# Nanobody variants against a dioxygenase ferredoxin subunit

The target is the benzene/toluene dioxygenase ferredoxin subunit from Nevskiaceae.

Target sequence: MGQRIHACNVQELADGEKRVVANAPLALAVCRVKDEWFAFENNCTHEDFPLTEGAVDGTEIECALHGARFCLRTGEIRAVPASCPIRVFPVHVNGDAVYVELP

Starting nanobody: QVQLVESGGGVVQPGRSLRLSCAASGFTYSPISMGWYRQAPGKQRELVASIYIKYSVIYYADSVKGRFTISRDNSKNTMYLQMNSLKPEDTAVYYCAKTVRLSDGYLVMYWGQGTQVTVSS

Predicted complex (target, then binder):
């Protein structure tokens, strides 16, 4: 039942940059941290605000409104006021292309 | 069938105004948010303005604060973006979007097809 989405090409994002994946059937975003790529549900579980408007710090993302933080690898909470984790998805880089596996 | 249709784009001179409309149909779930994004050539799609239902919060990107106003008319199921004092930097395709939570817990983001706004002399 899963599907693979072409999110972007590697050259489209610099270190620390995020992108809304508009061609996905879910509220999806990707970000780049050095040579690692992360995919996550683009919603802060505390505020229902898009995480792409926040800041990436190492392998964590901080919601812009009240500073809730989440681990990009696991979706787990890293700072209050967050009380629920975010959903994350596997990323596959194949040559130039960045793919996200959706359920 | 869920559908979002934008209208009101066009070519205008700097300093002028445009009003974008987004008509929504086919939604069976209440949105958690609704708003406007834009994408200029070669740039990432960025949030311009949004309404967050749970706390009745309205958000504007810093680049448009004081110039753009988001609103909605629930009786017409329509959302608007009033864009005043337009600048060449506002040139982009503007997309309306709604985010809903489905019964299985996943968040779905619905997009319109976009309407072009071009600000040039």
């Amino acid at each position: 039942m899963g599907q693979r989405i072409h999110a972007c090409n590697v050259q489209e994002l610099a270190d620390g940059e995020k992108r809304v994946v508009a061609n996905a059937p879910l509220a999806l975003a990707v970000c780049r941290v050095k040579d690692e790529w992360f995919a996550f549900e683009n919603n802060c579980t505390h505020e229902d605000f898009p995480l792409t408007e926040g800041a990436v710090d190492g392998t964590e993302i901080e919601c812009a409104l009240h500073g809730a933080r989440f681990c990009l690898r696991t979706g787990e909470i890293r700072a209050v006021p967050a009380s629920c984790p975010i959903r994350v998805f596997p990323v596959h880089v194949n040559g130039d292309a960045v793919y996200v596996e959706l359920p | 069938q869920v559908q979002l249709v934008e209208s009101g784009g066009g070519v205008v001179q700097p300093g002028r105004s445009l009003r974008l409309s987004c008509a929504a149909s086919g939604f069976t779930y209440s949105p958690i948010s609704m708003g406007w994004y834009r994408q200029a050539p070669g740039k990432q799609r960025e949030l311009v303005a949004s309404i967050y239902i749970k706390y009745s919060v309205i958000y504007y990107a810093d680049s448009v604060k004081g110039r753009f106003t988001i609103s909605r008319d629930n009786s017409k199921n329509t959302m608007y973006l009033q864009m005043n004092s337009l600048k060449p930097e506002d040139t982009a395709v503007y997309y309306c979007a709604k985010t809903v939570r489905l019964s299985d817990g996943y968040l779905v983001m619905y997009w319109g097809q976009g309407t072009q706004v071009t600000v040039s002399s």

All structures and binding outcomes here come from computed models of the complex, not from measurements.

## 1. V108F

V108F, in the nanobody's CDR3 (numbered sequentially), scores below the starting design, which remains the parent. V108 only grazes target P25, L26 and A27. Phenylalanine offers this nonpolar loop more surface, but the variant cannot be placed reliably, so the cause of the drop is unclear.

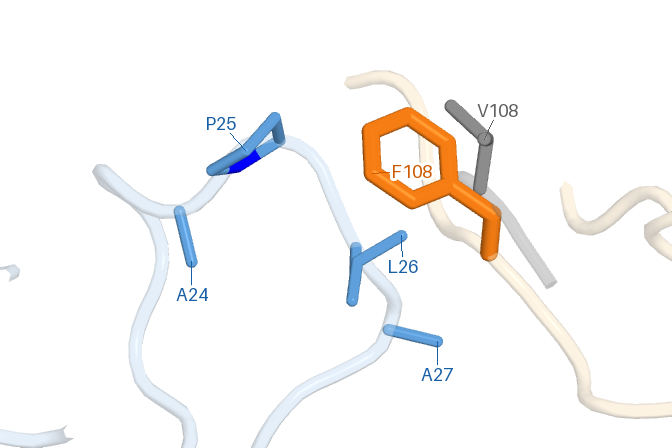
V108F overlaid on the parent's pose, with the old side chain in gray, the new one in orange and target A24, P25, L26 and A27 in blue. Here and below, any dashes link polar atoms that lie close in one sampled model; the text counts only contacts that most of the models share.

## 2. Y55N

With Y55N in CDR2, the modelled interaction gets weaker. The tyrosine lightly brushes target H46 and E47. The asparagine variant has no dependable pose, and such marginal contacts do little to explain the loss.

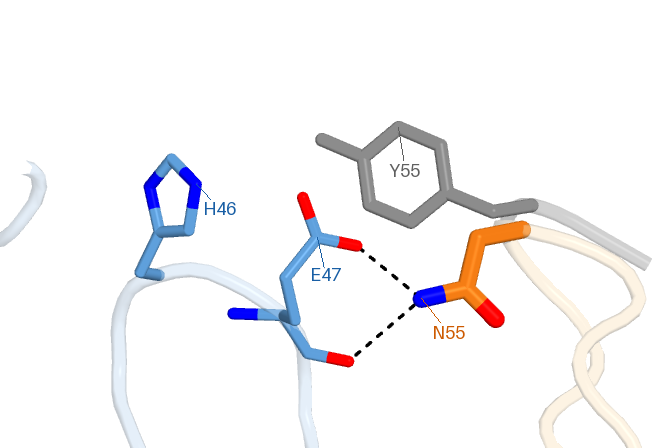
Y55N beside target H46 and E47.

## 3. Y59H

Y59H, also in CDR2, is predicted to bind worse. Y59 rests against target F49. The smaller, more polar histidine may be a poorer partner for that ring, although its placement is uncertain.

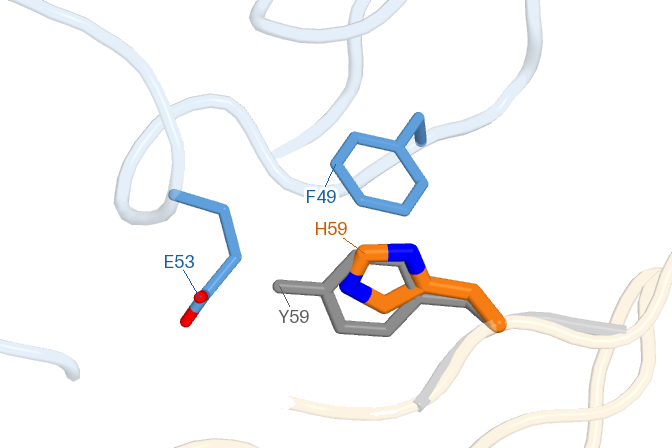
Y59H laid onto the parent's pose, with target F49 and E53.

## 4. Y59N

Y59N sharply reduces predicted binding. Again no reliable complex emerges. Since asparagine fares worse than histidine, this parent may depend on having a ring against target F49.

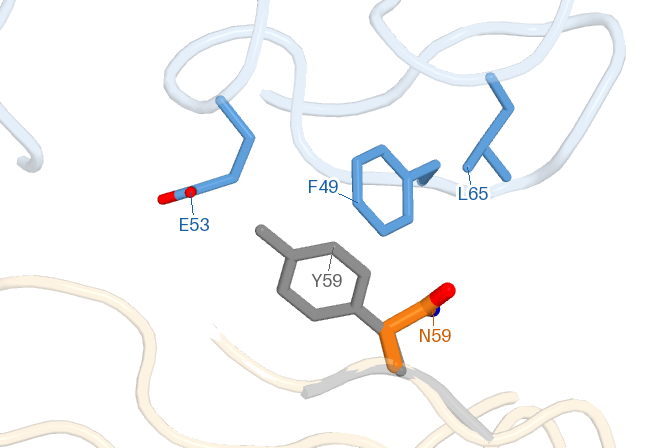
Y59N superimposed on the parent's pose near target F49, E53 and L65.

## 5. Y106S

The CDR3 substitution Y106S is inferior by the score. Y106 lies against target L26, R87 and P103, a surface suited to a broad aromatic side chain. Serine is probably too short to span it, though the variant's model is too uncertain to show this.

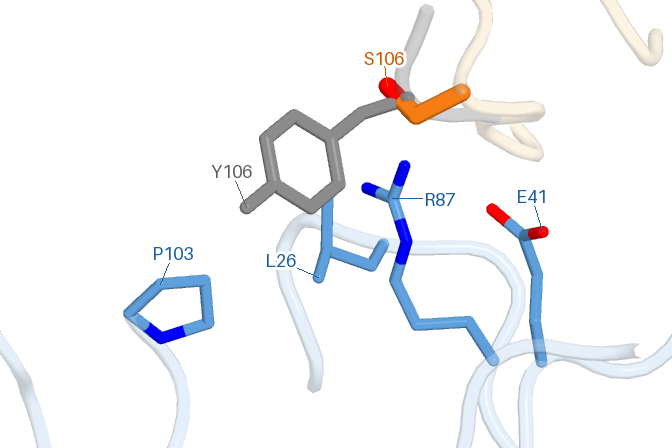
Y106S on the parent's pose, with target L26, E41, R87 and P103.

## 6. V108Y

V108Y scores far above the starting design and becomes the parent. Where valine hardly reached the target, tyrosine packs against P25 and L26. Nearby, binder M109 gains a backbone-to-backbone hydrogen bond with target P25, and binder R101 forms a salt bridge with target E41, suggesting that CDR3 as a whole seats better. The contrast with phenylalanine points to the hydroxyl, but no hydrogen bond from it to the target appears, so its role is unresolved.

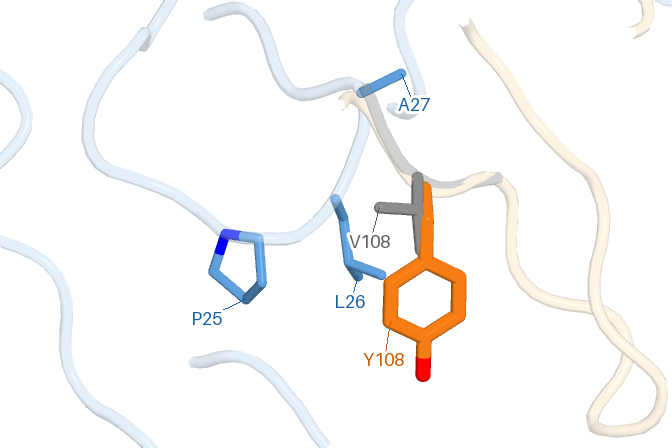
V108Y next to target P25, L26 and A27.

## 7. I32V

Predicted binding improves with I32V in CDR1, and the substitution is carried forward. Both side chains pack against target D48, so the contacts do not explain the gain. Having one less carbon may simply make for an easier fit beside the carboxylate.

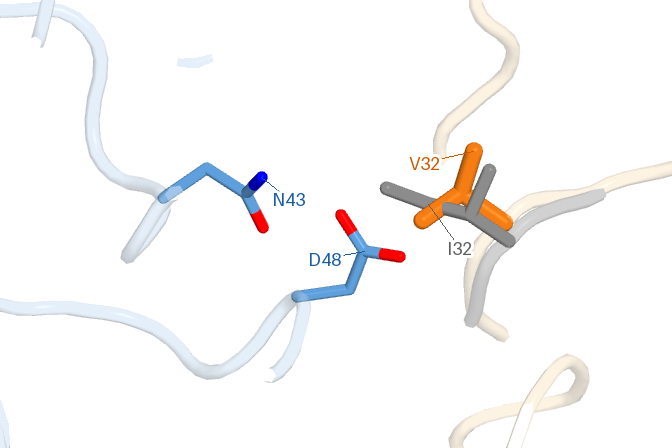
I32V with target N43 and D48.

## 8. Y59N

On the I32V/V108Y parent, Y59N is predicted to bind worse. Here Y59 packs against target F49 and E53 and hydrogen-bonds to E53. Asparagine keeps the F49 contact and the hydrogen bond but gives up the E53 packing. Binder L47 and W111 also lose their packing against target E53 and V20, respectively. New contacts from binder V57 to target F49 and binder Y106 to target F89 apparently do not compensate.

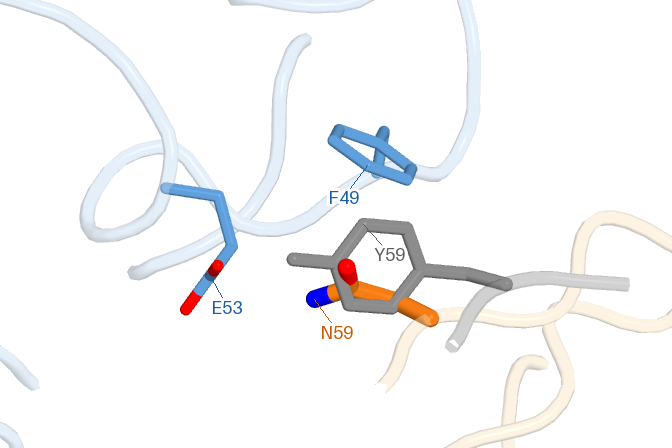
Y59N facing target F49 and E53.

## 9. L107I

L107I in CDR3 weakens the modelled interaction. Like leucine, isoleucine contacts target A27, E41 and N43, and its backbone hydrogen-bonds to A27 and E41. What disappears is the salt bridge from binder R101 to target E41. Branching closer to the backbone may disturb the arrangement around that shared glutamate.

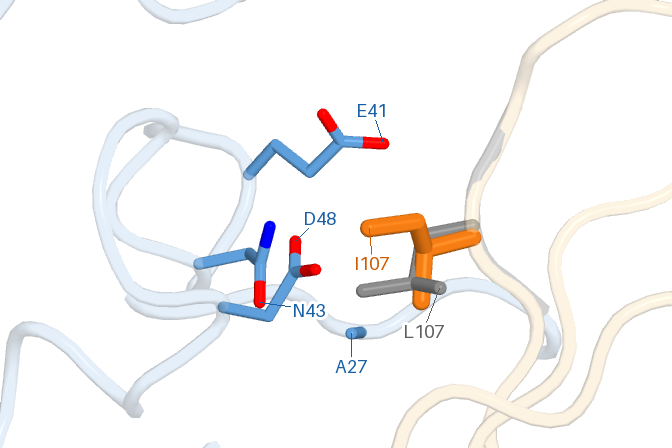
L107I among target A27, E41, N43 and D48.

## 10. Y108W

Y108W scores below the parent. In this parent the tyrosine packs against target L26, whereas tryptophan reaches both P25 and L26, and binder Y106 picks up target F89. The added contacts leave the decline unexplained, but a larger ring is evidently not enough.

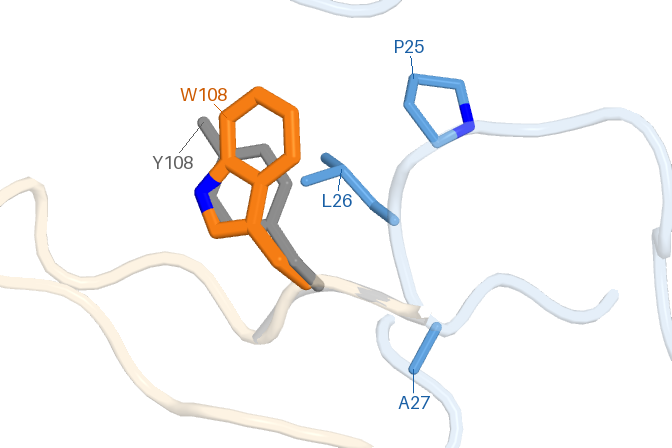
Y108W alongside target P25, L26 and A27.

## 11. Y108L

Y108L is predicted to bind far worse. The tyrosine's packing against target L26 gives way to a glancing touch on P25 and L26, so leucine seems to lack the reach or flat face this loop calls for. Binder R101 gains a salt bridge to target D48, and the backbone of binder D104 hydrogen-bonds to target R87, without rescuing the variant.

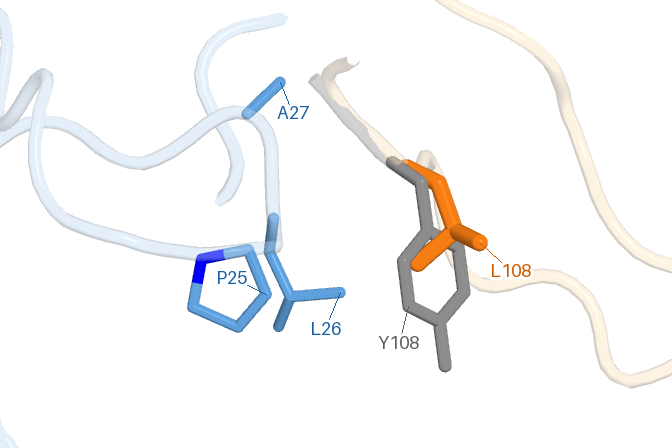
Y108L with target P25, L26 and A27.

## 12. G105F

With G105F in CDR3, the modelled interaction becomes much weaker. The glycine backbone hydrogen-bonds to target R87, and the variant yields no trustworthy pose. Phenylalanine may crowd this spot, or the loop may need a conformation that glycine adopts more easily.

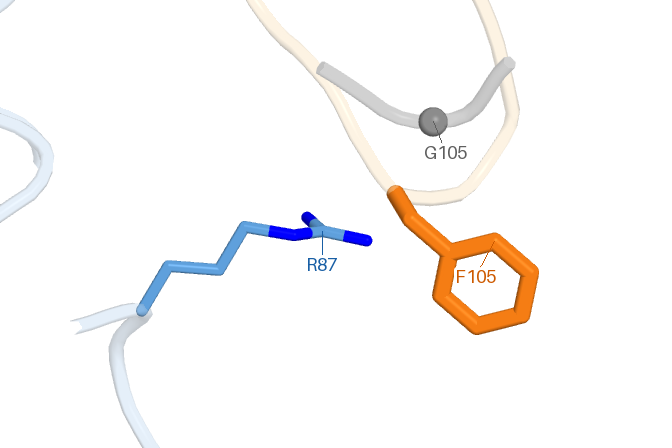
G105F overlaid on the parent's pose beside target R87.

## 13. Y55A

Y55A leaves predicted binding essentially unchanged, and the parent keeps its tyrosine. Packing against target E47 dwindles to a light touch, while binder K54 gains a hydrogen bond to the backbone of target H46, perhaps offsetting the loss. The ring looks dispensable here, although asparagine scored lower in the starting design.

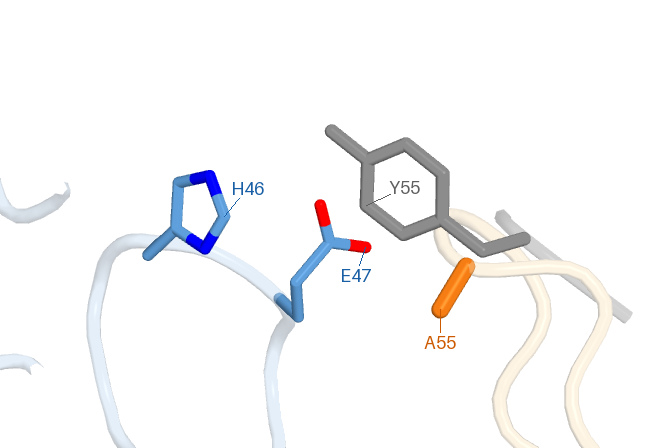
Y55A near target H46 and E47.

## 14. Y52I

Y52I in CDR2 is superior by the score and becomes the parent. Tyrosine covered target D48, F49 and P50, and isoleucine retains D48 and F49. Binder framework residue L47 now packs against F49 and P50, and binder Q44 hydrogen-bonds to the backbone of target K18. The smaller side chain may let the framework settle closer, outweighing the loss of the hydrogen bond from binder Y59 to target E53.

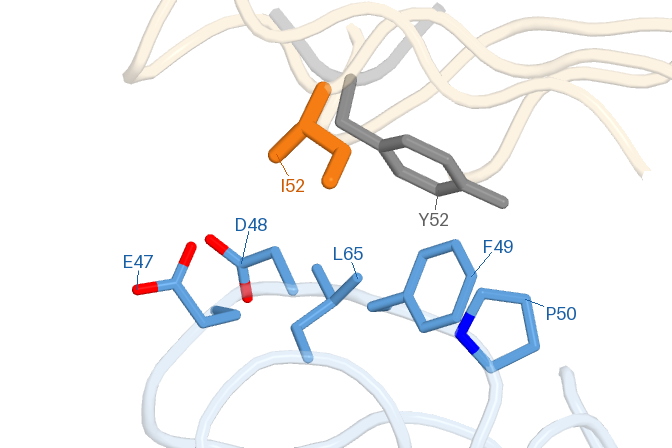
Y52I with target E47, D48, F49, P50 and L65.

## 15. Y59N

With I52 in place, Y59N scores about level with the parent and is not kept. Tyrosine and asparagine both contact target F49. Only Y52I separates this comparison from variant 8, so the repacking around F49 may have made the ring at binder position 59 less important.

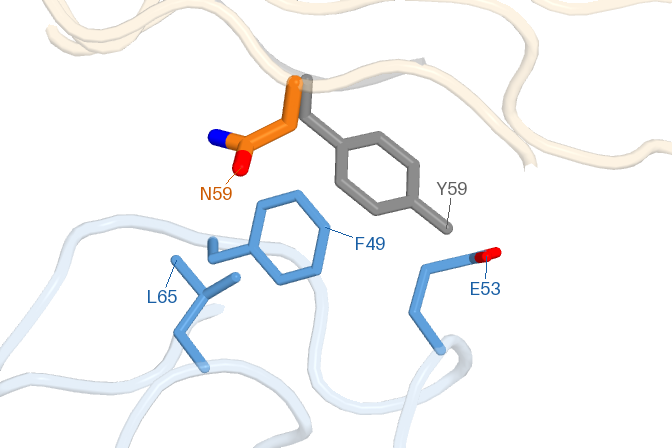
Y59N beside target F49, E53 and L65.

## 16. K54T

Predicted binding is about the same with K54T in CDR2, so the parent stands. Either side chain only skims target D48, which suggests that the lysine's charge contributes little despite the nearby acid.

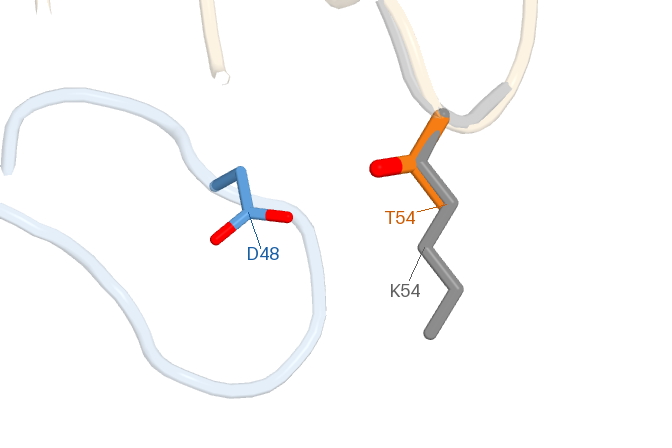
K54T near target D48.

## The best design

The best design is I32V/Y52I/V108Y, which has a confidently modelled interface and is predicted to bind far better than the start.

Final sequence: QVQLVESGGGVVQPGRSLRLSCAASGFTYSPVSMGWYRQAPGKQRELVASIIIKYSVIYYADSVKGRFTISRDNSKNTMYLQMNSLKPEDTAVYYCAKTVRLSDGYLYMYWGQGTQVTVSS

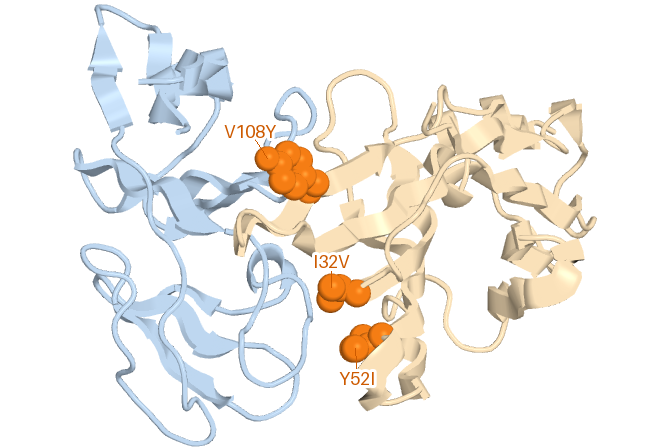
The final complex, with the target in pale blue, the binder in pale orange and the I32V/Y52I/V108Y side chains as orange spheres.

## What this target wants from a binder

The predictions favor a CDR3 fitted along target P25 to A27, held by backbone hydrogen bonds from binder L107 and M109. Tyrosine is the best residue tried at binder position 108, and phenylalanine, tryptophan and leucine are all poorer choices. The models also prefer glycine at 105 beside target R87, tyrosine at 106 across target L26, R87 and P103, and leucine at 107, with the salt bridge from binder R101 to target E41 intact. They argue against bulk at 105, truncation at 106 and isoleucine at 107.

Around target D48, F49 and P50, the predictions favor compact aliphatic side chains: valine at binder position 32 and isoleucine at 52, supported by framework L47. Binder Q44, R45 and W111 extend the interface along target K18 to A22, though no framework position was varied.

Binder positions 54 and 55 each tolerate a smaller residue in the later parents, without predicted gain. Tyrosine remains the safer choice at 59, where asparagine ranges from very costly to neutral depending on the rest of the binder.